User: Which surface does this nanobody cover on the ferredoxin component of the p-cumate 2,3-dioxygenase system from Pseudomonadota?

Target: MLQVALEDRPPVTVYRVEDRFYVTDDTCTHGKASFAEDGELEGFSVVCTWHDGKFDIRTGAPLCAPCSVPIKTYPVSIEEGAVLIEVN

Starting nanobody: QVQLQESGGGLVQAGGSLRLSCAVSGSVSNIATTDWYRQAPGKQRELVASLSSGGSTNYADSVKGRFTITRDNAKNTVYLQMNSLKPEDTAVYYCHAKKRGRGGFRYLAQYWGQGTQVTVSS

Reply: It covers the target's final strand, around V83 to V87, with neighbouring hydrophobic residues and the acidic E7, D8 and E79. The binder's CDR3 pairs with that strand through backbone hydrogen bonds, while CDR1 reaches E7 and D8. Numbering is sequential along each chain, not an antibody scheme. All structures and binding effects here are computed, not measured in a laboratory.

User: Do the binder mutations K99R and L108M weaken binding?

Reply: No, they are predicted to strengthen it, and become the running best. R99 keeps lysine's salt bridge to target D8 and its packing on E7. M108 keeps leucine's backbone pairing and contact with target L84. These unchanged contacts don't explain the gain.

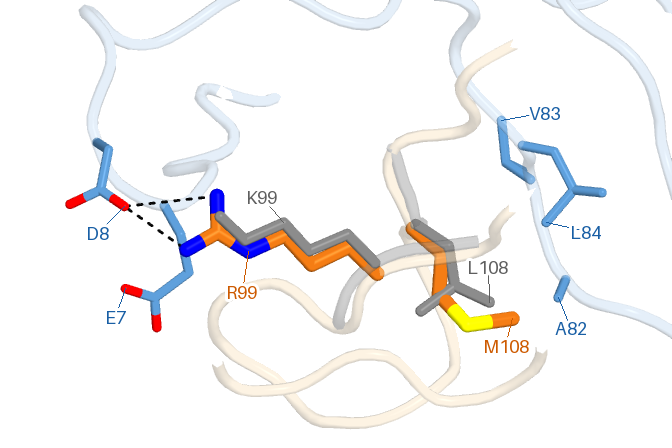
L108M and K99R near target E7, D8 and L84, with old side chains gray, new ones orange and target residues blue. Throughout, dashed lines are the polar contacts of just the one model drawn; some don't hold up in repeat predictions, and the text doesn't count them.

User: Which way does affinity move with R102M, F105S, R106D and Q110M?

Reply: Sharply downward in the prediction, with no reliable pose. Previously, binder R102 touched target A5, F105 grazed A82, R106 paired with V83, and Q110 hydrogen-bonded to S77. Removing positive charges and adding aspartate may suit this acidic target poorly, but no mutation is isolated.

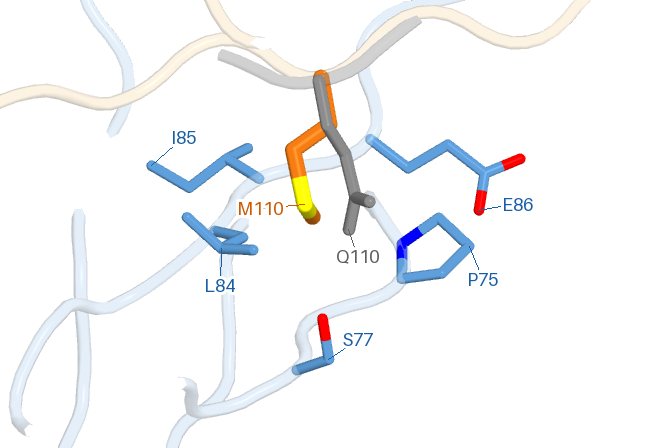
Q110M, overlaid on the earlier pose, near target S77, L84 and E86.

User: Tell me plainly whether R102Y with Y111R helps or harms.

Reply: It harms predicted binding badly, leaving the binder's placement uncertain. Binder R102 had bonded to target A5's backbone, and Y111 had rested on V87 and N88. Arginine may be a poor substitute for a ring against valine, though either mutation could be responsible.

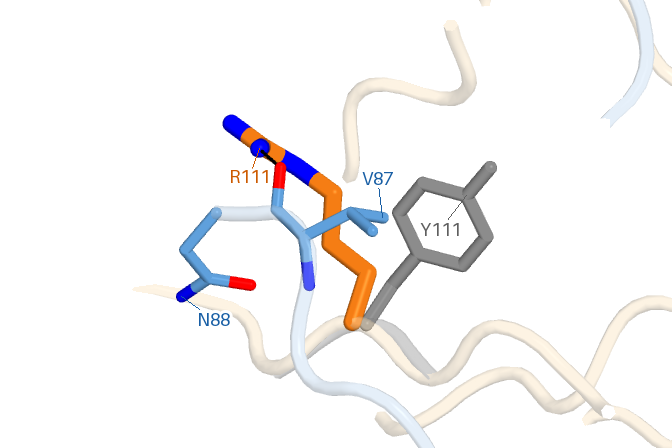
Y111R near target V87 and N88.

User: Do S27Y and Q110L weaken binding?

Reply: No, predicted binding looks unaffected, so the running best stands. Y27 trades serine's hydrogen bond to target D8 for one to E7, and lies against both. L110 gives up the bond to target S77 but adds packing on I85, while binder N30 lets go of E7. Gains and losses may cancel.

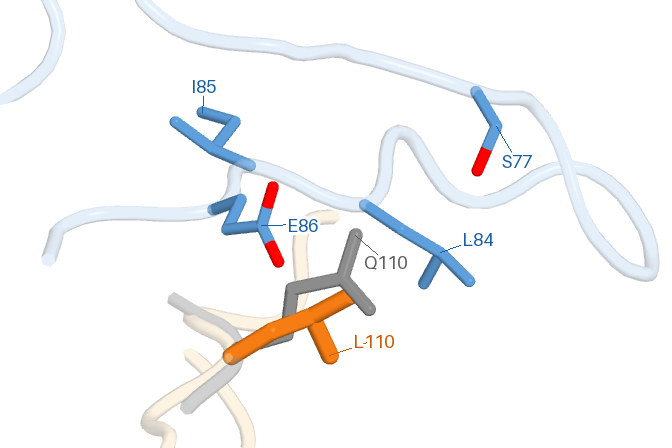
Q110L near target S77, L84, I85 and E86.

User: Where does affinity go with S27Y, M108Y, A109L and Q110L?

Reply: Upward, by prediction, and this set becomes the running best. Y108 adds target A82 to its contact with L84. L109 reaches target L6 and I85, where alanine touched only V87. Y27 and L110 again pack on target E7 and I85 respectively, and binder Q1 and R99 bond to E7. Since S27Y with Q110L was neutral, the gain probably involves fuller hydrophobic packing at 108, 109 or both.

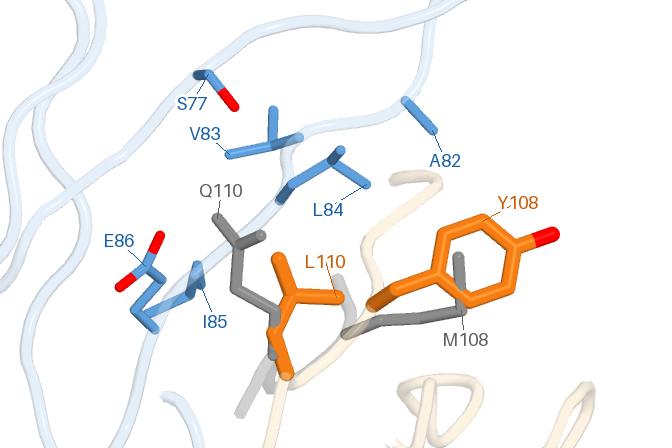
Q110L and M108Y along target A82 to E86.

User: Do Y27S, A32V, R102P and L110Q help or harm?

Reply: They do great harm to modelled binding. Q110 loses leucine's packing on target I85, and binder F105, which had settled against V4 and V14, leaves them. S27 hydrogen-bonds to target E7, V32 makes no lasting contact, and P102 only brushes A5. Proline might distort the loop, but the blame can't be assigned.

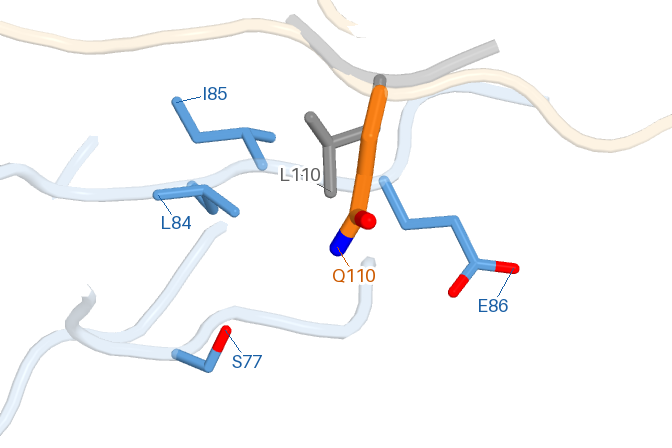
L110Q near target L84, I85 and E86.

User: Do Y107F, Y108D, L110A and Y111K weaken binding?

Reply: Yes, greatly, and the prediction finds no dependable pose. Binder Y107 had covered target V4 and V83, Y108 A82 and L84, L110 L84 to E86, and Y111 V87. Charged or shortened side chains plausibly strip away much of that hydrophobic cover.

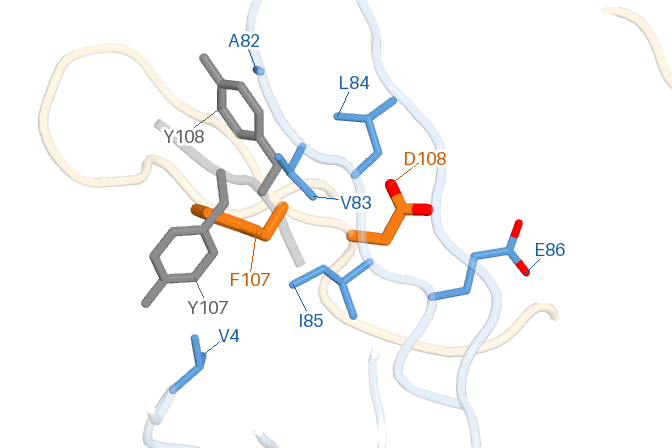
Y108D and Y107F, overlaid on the earlier pose, near target V4, V83 and L84.

User: Which direction does affinity take with S52T and L110D?

Reply: Steeply downward, as computed. Binder position 52 has no stable target contact either way, which points toward L110D. Aspartate keeps the backbone pairing but loses target I85, and puts a negative charge beside hydrophobic L84 and acidic E86.

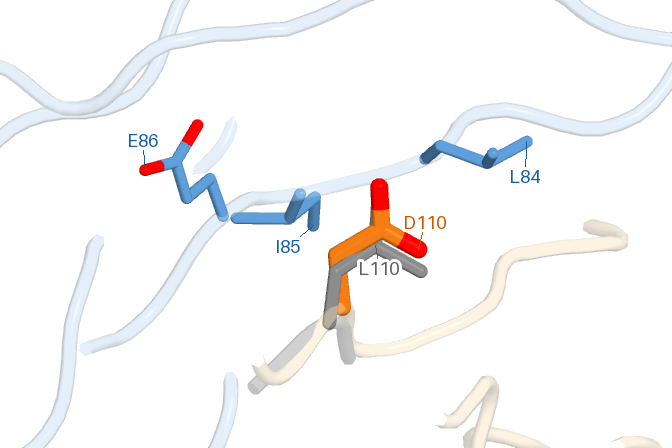
L110D near target L84, I85 and E86.

User: Plainly, do R106W and Y107W help or harm?

Reply: They harm predicted binding severely. W106 still pairs with target V83, but loses arginine's packing on A82 and hydrogen bond to E80's backbone. W107 touches target V4 and V83 as tyrosine did, yet binder F105 comes off L2, V4 and V14. The bulky rings may crowd it out.

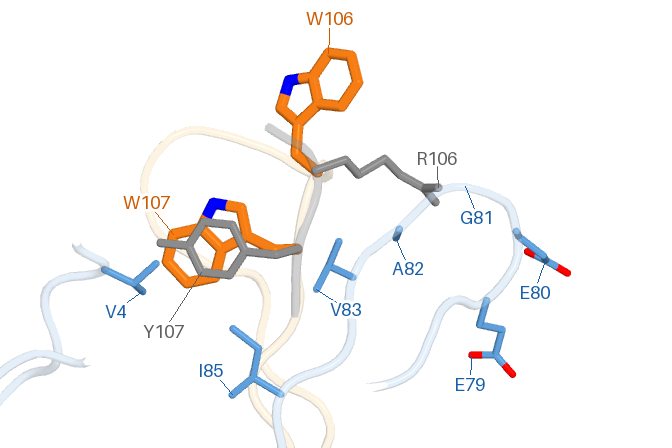
R106W and Y107W near target V4, E80, A82 and V83.

User: Is binding weaker with R99W and L110D?

Reply: Yes, it is predicted to be far weaker. Uncharged W99 loses the salt bridge to target E7 and finds no steady replacement, and D110 again loses I85. Both rounds with L110D fare badly, so the salt bridge's own worth remains unclear.

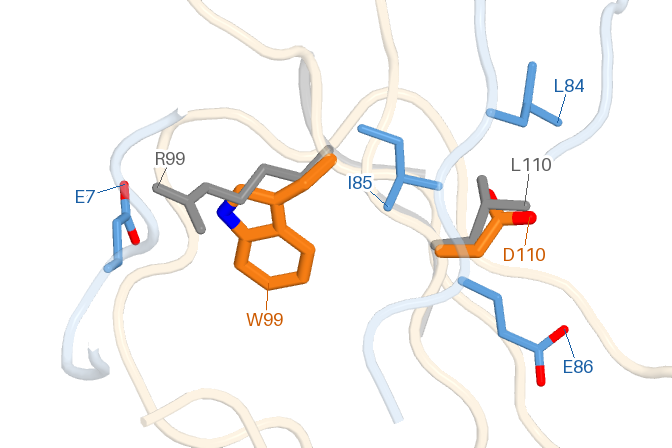
L110D and R99W near target E7, L84, I85 and E86.

User: How does affinity move with Y27R and L110A?

Reply: Downward in the model. R27 replaces packing on target E7 with a salt bridge, but A110 no longer reaches I85, and binder Y108 slips off L84. The new charge pair apparently cannot make up for thinner packing along the strand.

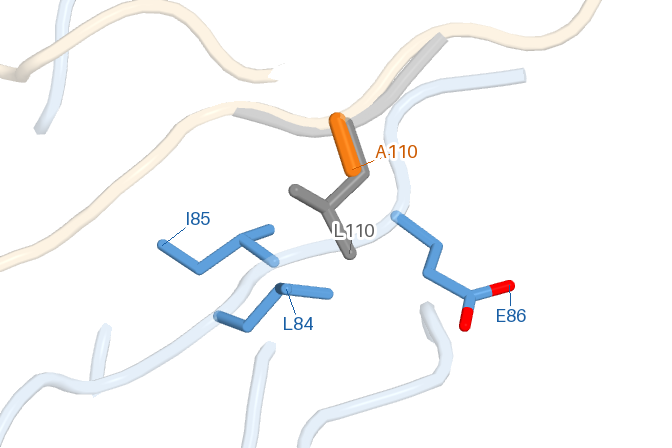
L110A near target L84, I85 and E86.

User: Do F105G and Y111F help or harm?

Reply: They harm predicted binding greatly, and no trustworthy pose emerges. Glycine removes the ring that covered target L2, V4, V14 and V83, and makes the loop more flexible. At 111, which lay on target V87, only a hydroxyl goes. F105G seems the likelier cause, though it isn't tested alone.

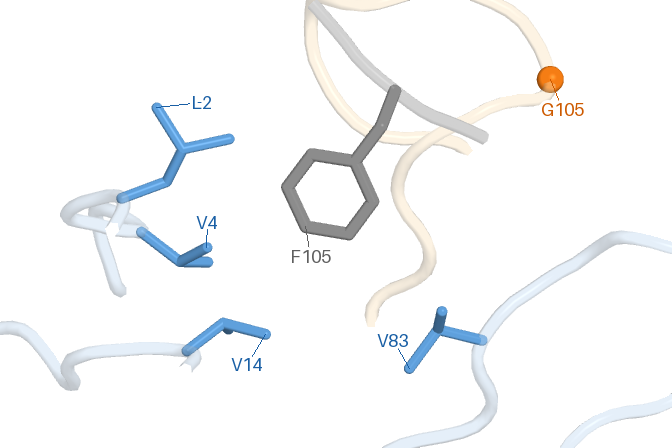
F105G, overlaid on the earlier pose, near target L2, V4, V14 and V83.

User: Do Y27S and Y108H weaken binding?

Reply: No, predicted binding is about the same, and the running best is kept. S27 only skims target E7, where tyrosine packed. H108 loses target A82 but retains L84 and the backbone pairing. Neither tyrosine therefore seems essential.

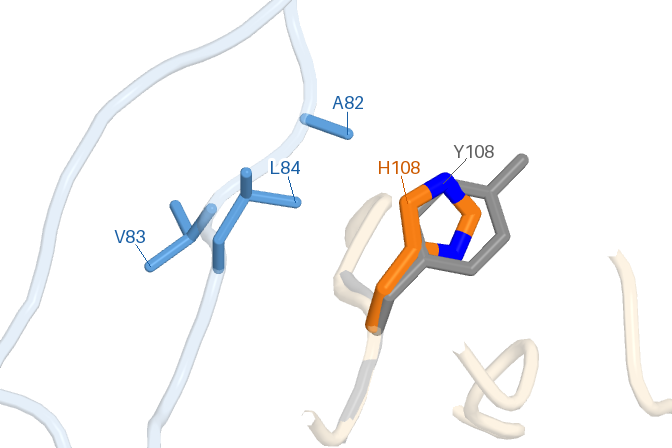
Y108H near target A82, V83 and L84.

User: Which way does affinity go with R106T and L109Y?

Reply: Far downward, according to the prediction. T106 keeps target A82 and V83 but loses the bond to E80. Y109 retains target L6, I85 and V87 and adds a hydrogen bond to A5's backbone, while binder F105 loses V14 and Q1 loses its backbone bond to E7. Tyrosine might be too large here, but the contacts hardly explain such a drop.

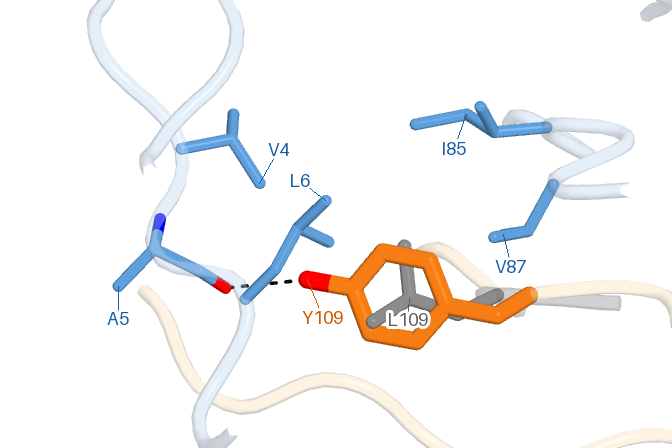
L109Y near target A5, L6, I85 and V87.

User: Tell me whether Y107N with Y108H helps or harms.

Reply: It harms computed binding. N107 still touches target V4 and V83, and H108 again keeps L84 without A82. Because Y108H was tolerated alongside Y27S, asparagine is the stronger suspect: a small polar amide probably covers valines less well than a ring.

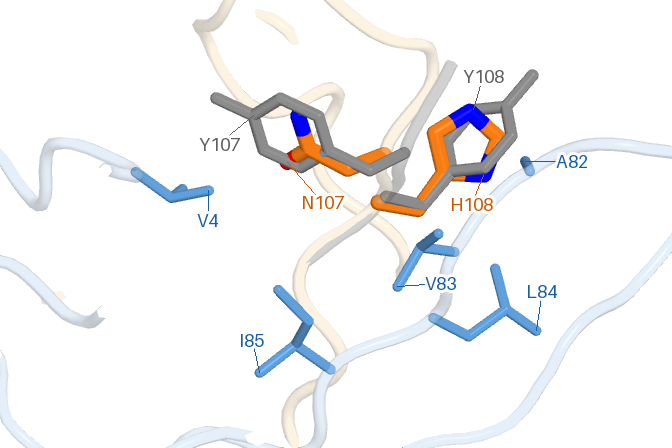
Y108H and Y107N near target V4, A82, V83 and L84.

User: Do Y27R, K98Y, Y107G and Y111I weaken binding?

Reply: Yes, heavily, with no convincing predicted pose. Tyrosine cannot replace binder K98's salt bridge to target E79, and glycine has nothing to lay on V4 and V83. The rings that met target E7 and V87 go too, so several losses may add up.

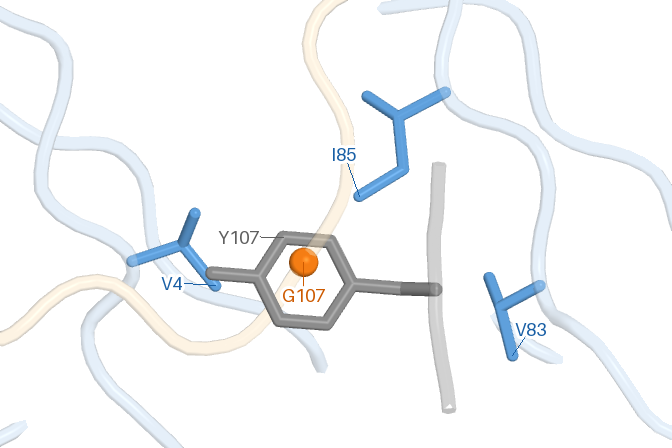
Y107G, overlaid on the earlier pose, near target V4, V83 and I85.

User: Where do K98R and Y111P take affinity?

Reply: Steeply down in the model, which cannot place the binder with confidence. Arginine retains the charge that paired with target E79. Proline removes the ring on target V87 and constrains the backbone beside the paired strand, making it the more plausible culprit.

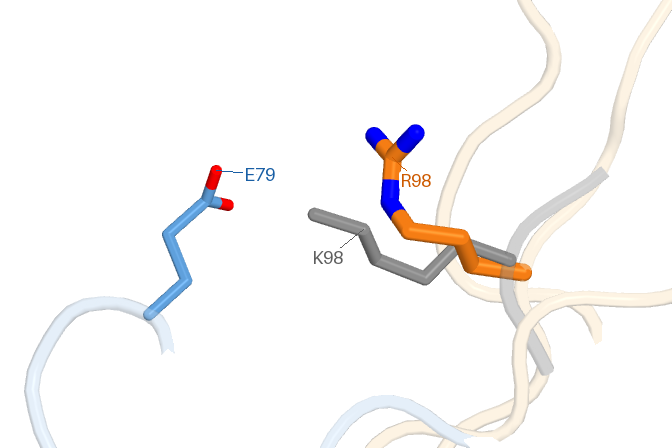
K98R, overlaid on the earlier pose, near target E79.

User: Do Y27P and Y108L help or harm?

Reply: They harm predicted binding. P27 still packs on target E7, but binder Q1 loses its backbone bond there. L108 keeps target L84 and loses A82. Histidine lost A82 too without an evident cost, so that contact alone is an unlikely explanation.

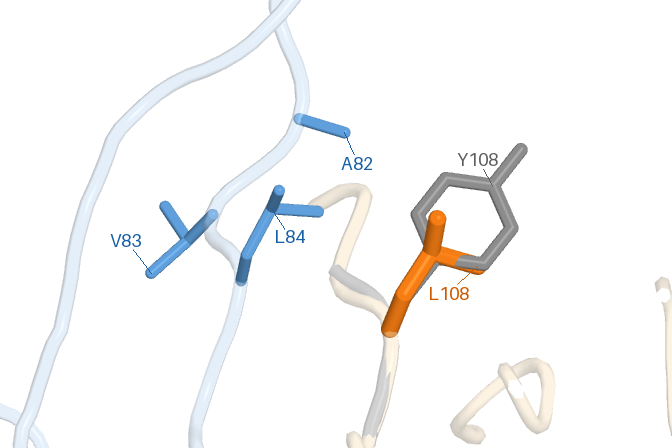
Y108L near target A82, V83 and L84.

User: Do R99K and R106N weaken binding?

Reply: No, they strengthen it in the prediction and become the running best. K99 preserves the salt bridge to target E7. N106 keeps target A82 and the pairing with V83, but drops the bond to E80, which thus looks dispensable. Threonine made the same contacts in a variant that fared badly, so contacts don't account for the gain.

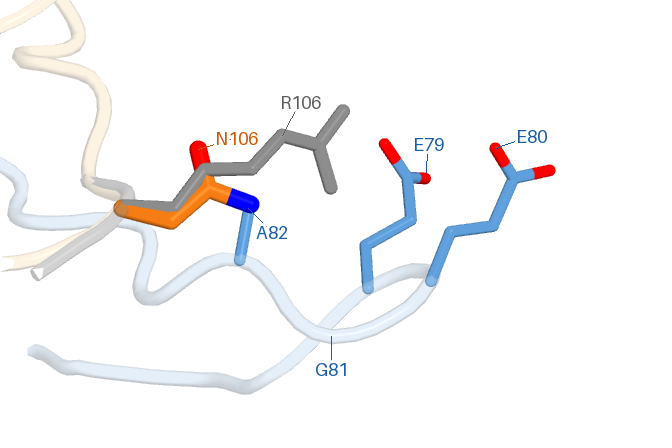
R106N near target E79, E80, G81 and A82.

User: Which design is best overall?

Reply: That one, with a confidently modelled interface and far better predicted binding than the start. It carries S27Y, R106N, L108Y, A109L and Q110L, with lysine restored at 99.

Final nanobody: QVQLQESGGGLVQAGGSLRLSCAVSGYVSNIATTDWYRQAPGKQRELVASLSSGGSTNYADSVKGRFTITRDNAKNTVYLQMNSLKPEDTAVYYCHAKKRGRGGFNYYLLYWGQGTQVTVSS

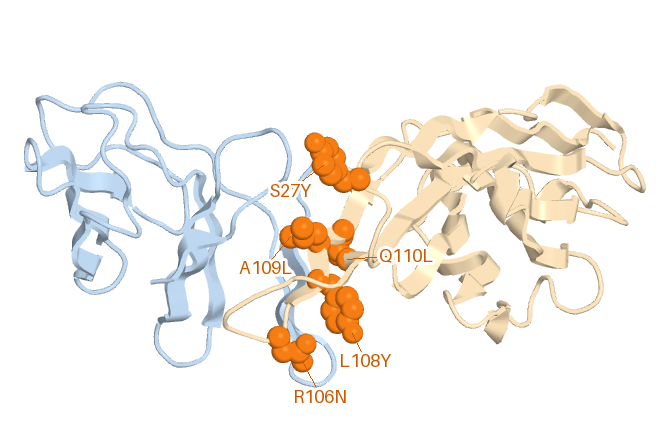
The whole final complex, target pale blue and binder pale orange, with side chains that differ from the start as orange spheres.

User: What does this target want from a binder?

Reply: The predictions favor a CDR3 that pairs its backbone with target V83, I85 and V87 and packs hydrophobic side chains around them. That means binder F105 and Y107 over the patch around target V4 and V83, tyrosine or histidine at 108 on L84, leucine at 109 toward L6, leucine at 110 along L84 to E86, and Y111 on V87. At the edges, they favor binder K98 facing target E79, lysine or arginine at 99 facing E7, and N106 beside A82. Binder position 27 tolerates serine or tyrosine.

They disfavor aspartate or alanine at 110, small residues at 105 or 107, paired tryptophans at 106 and 107, and replacing R102 or Y111. These mutations all came in combinations, so each individual preference remains an inference.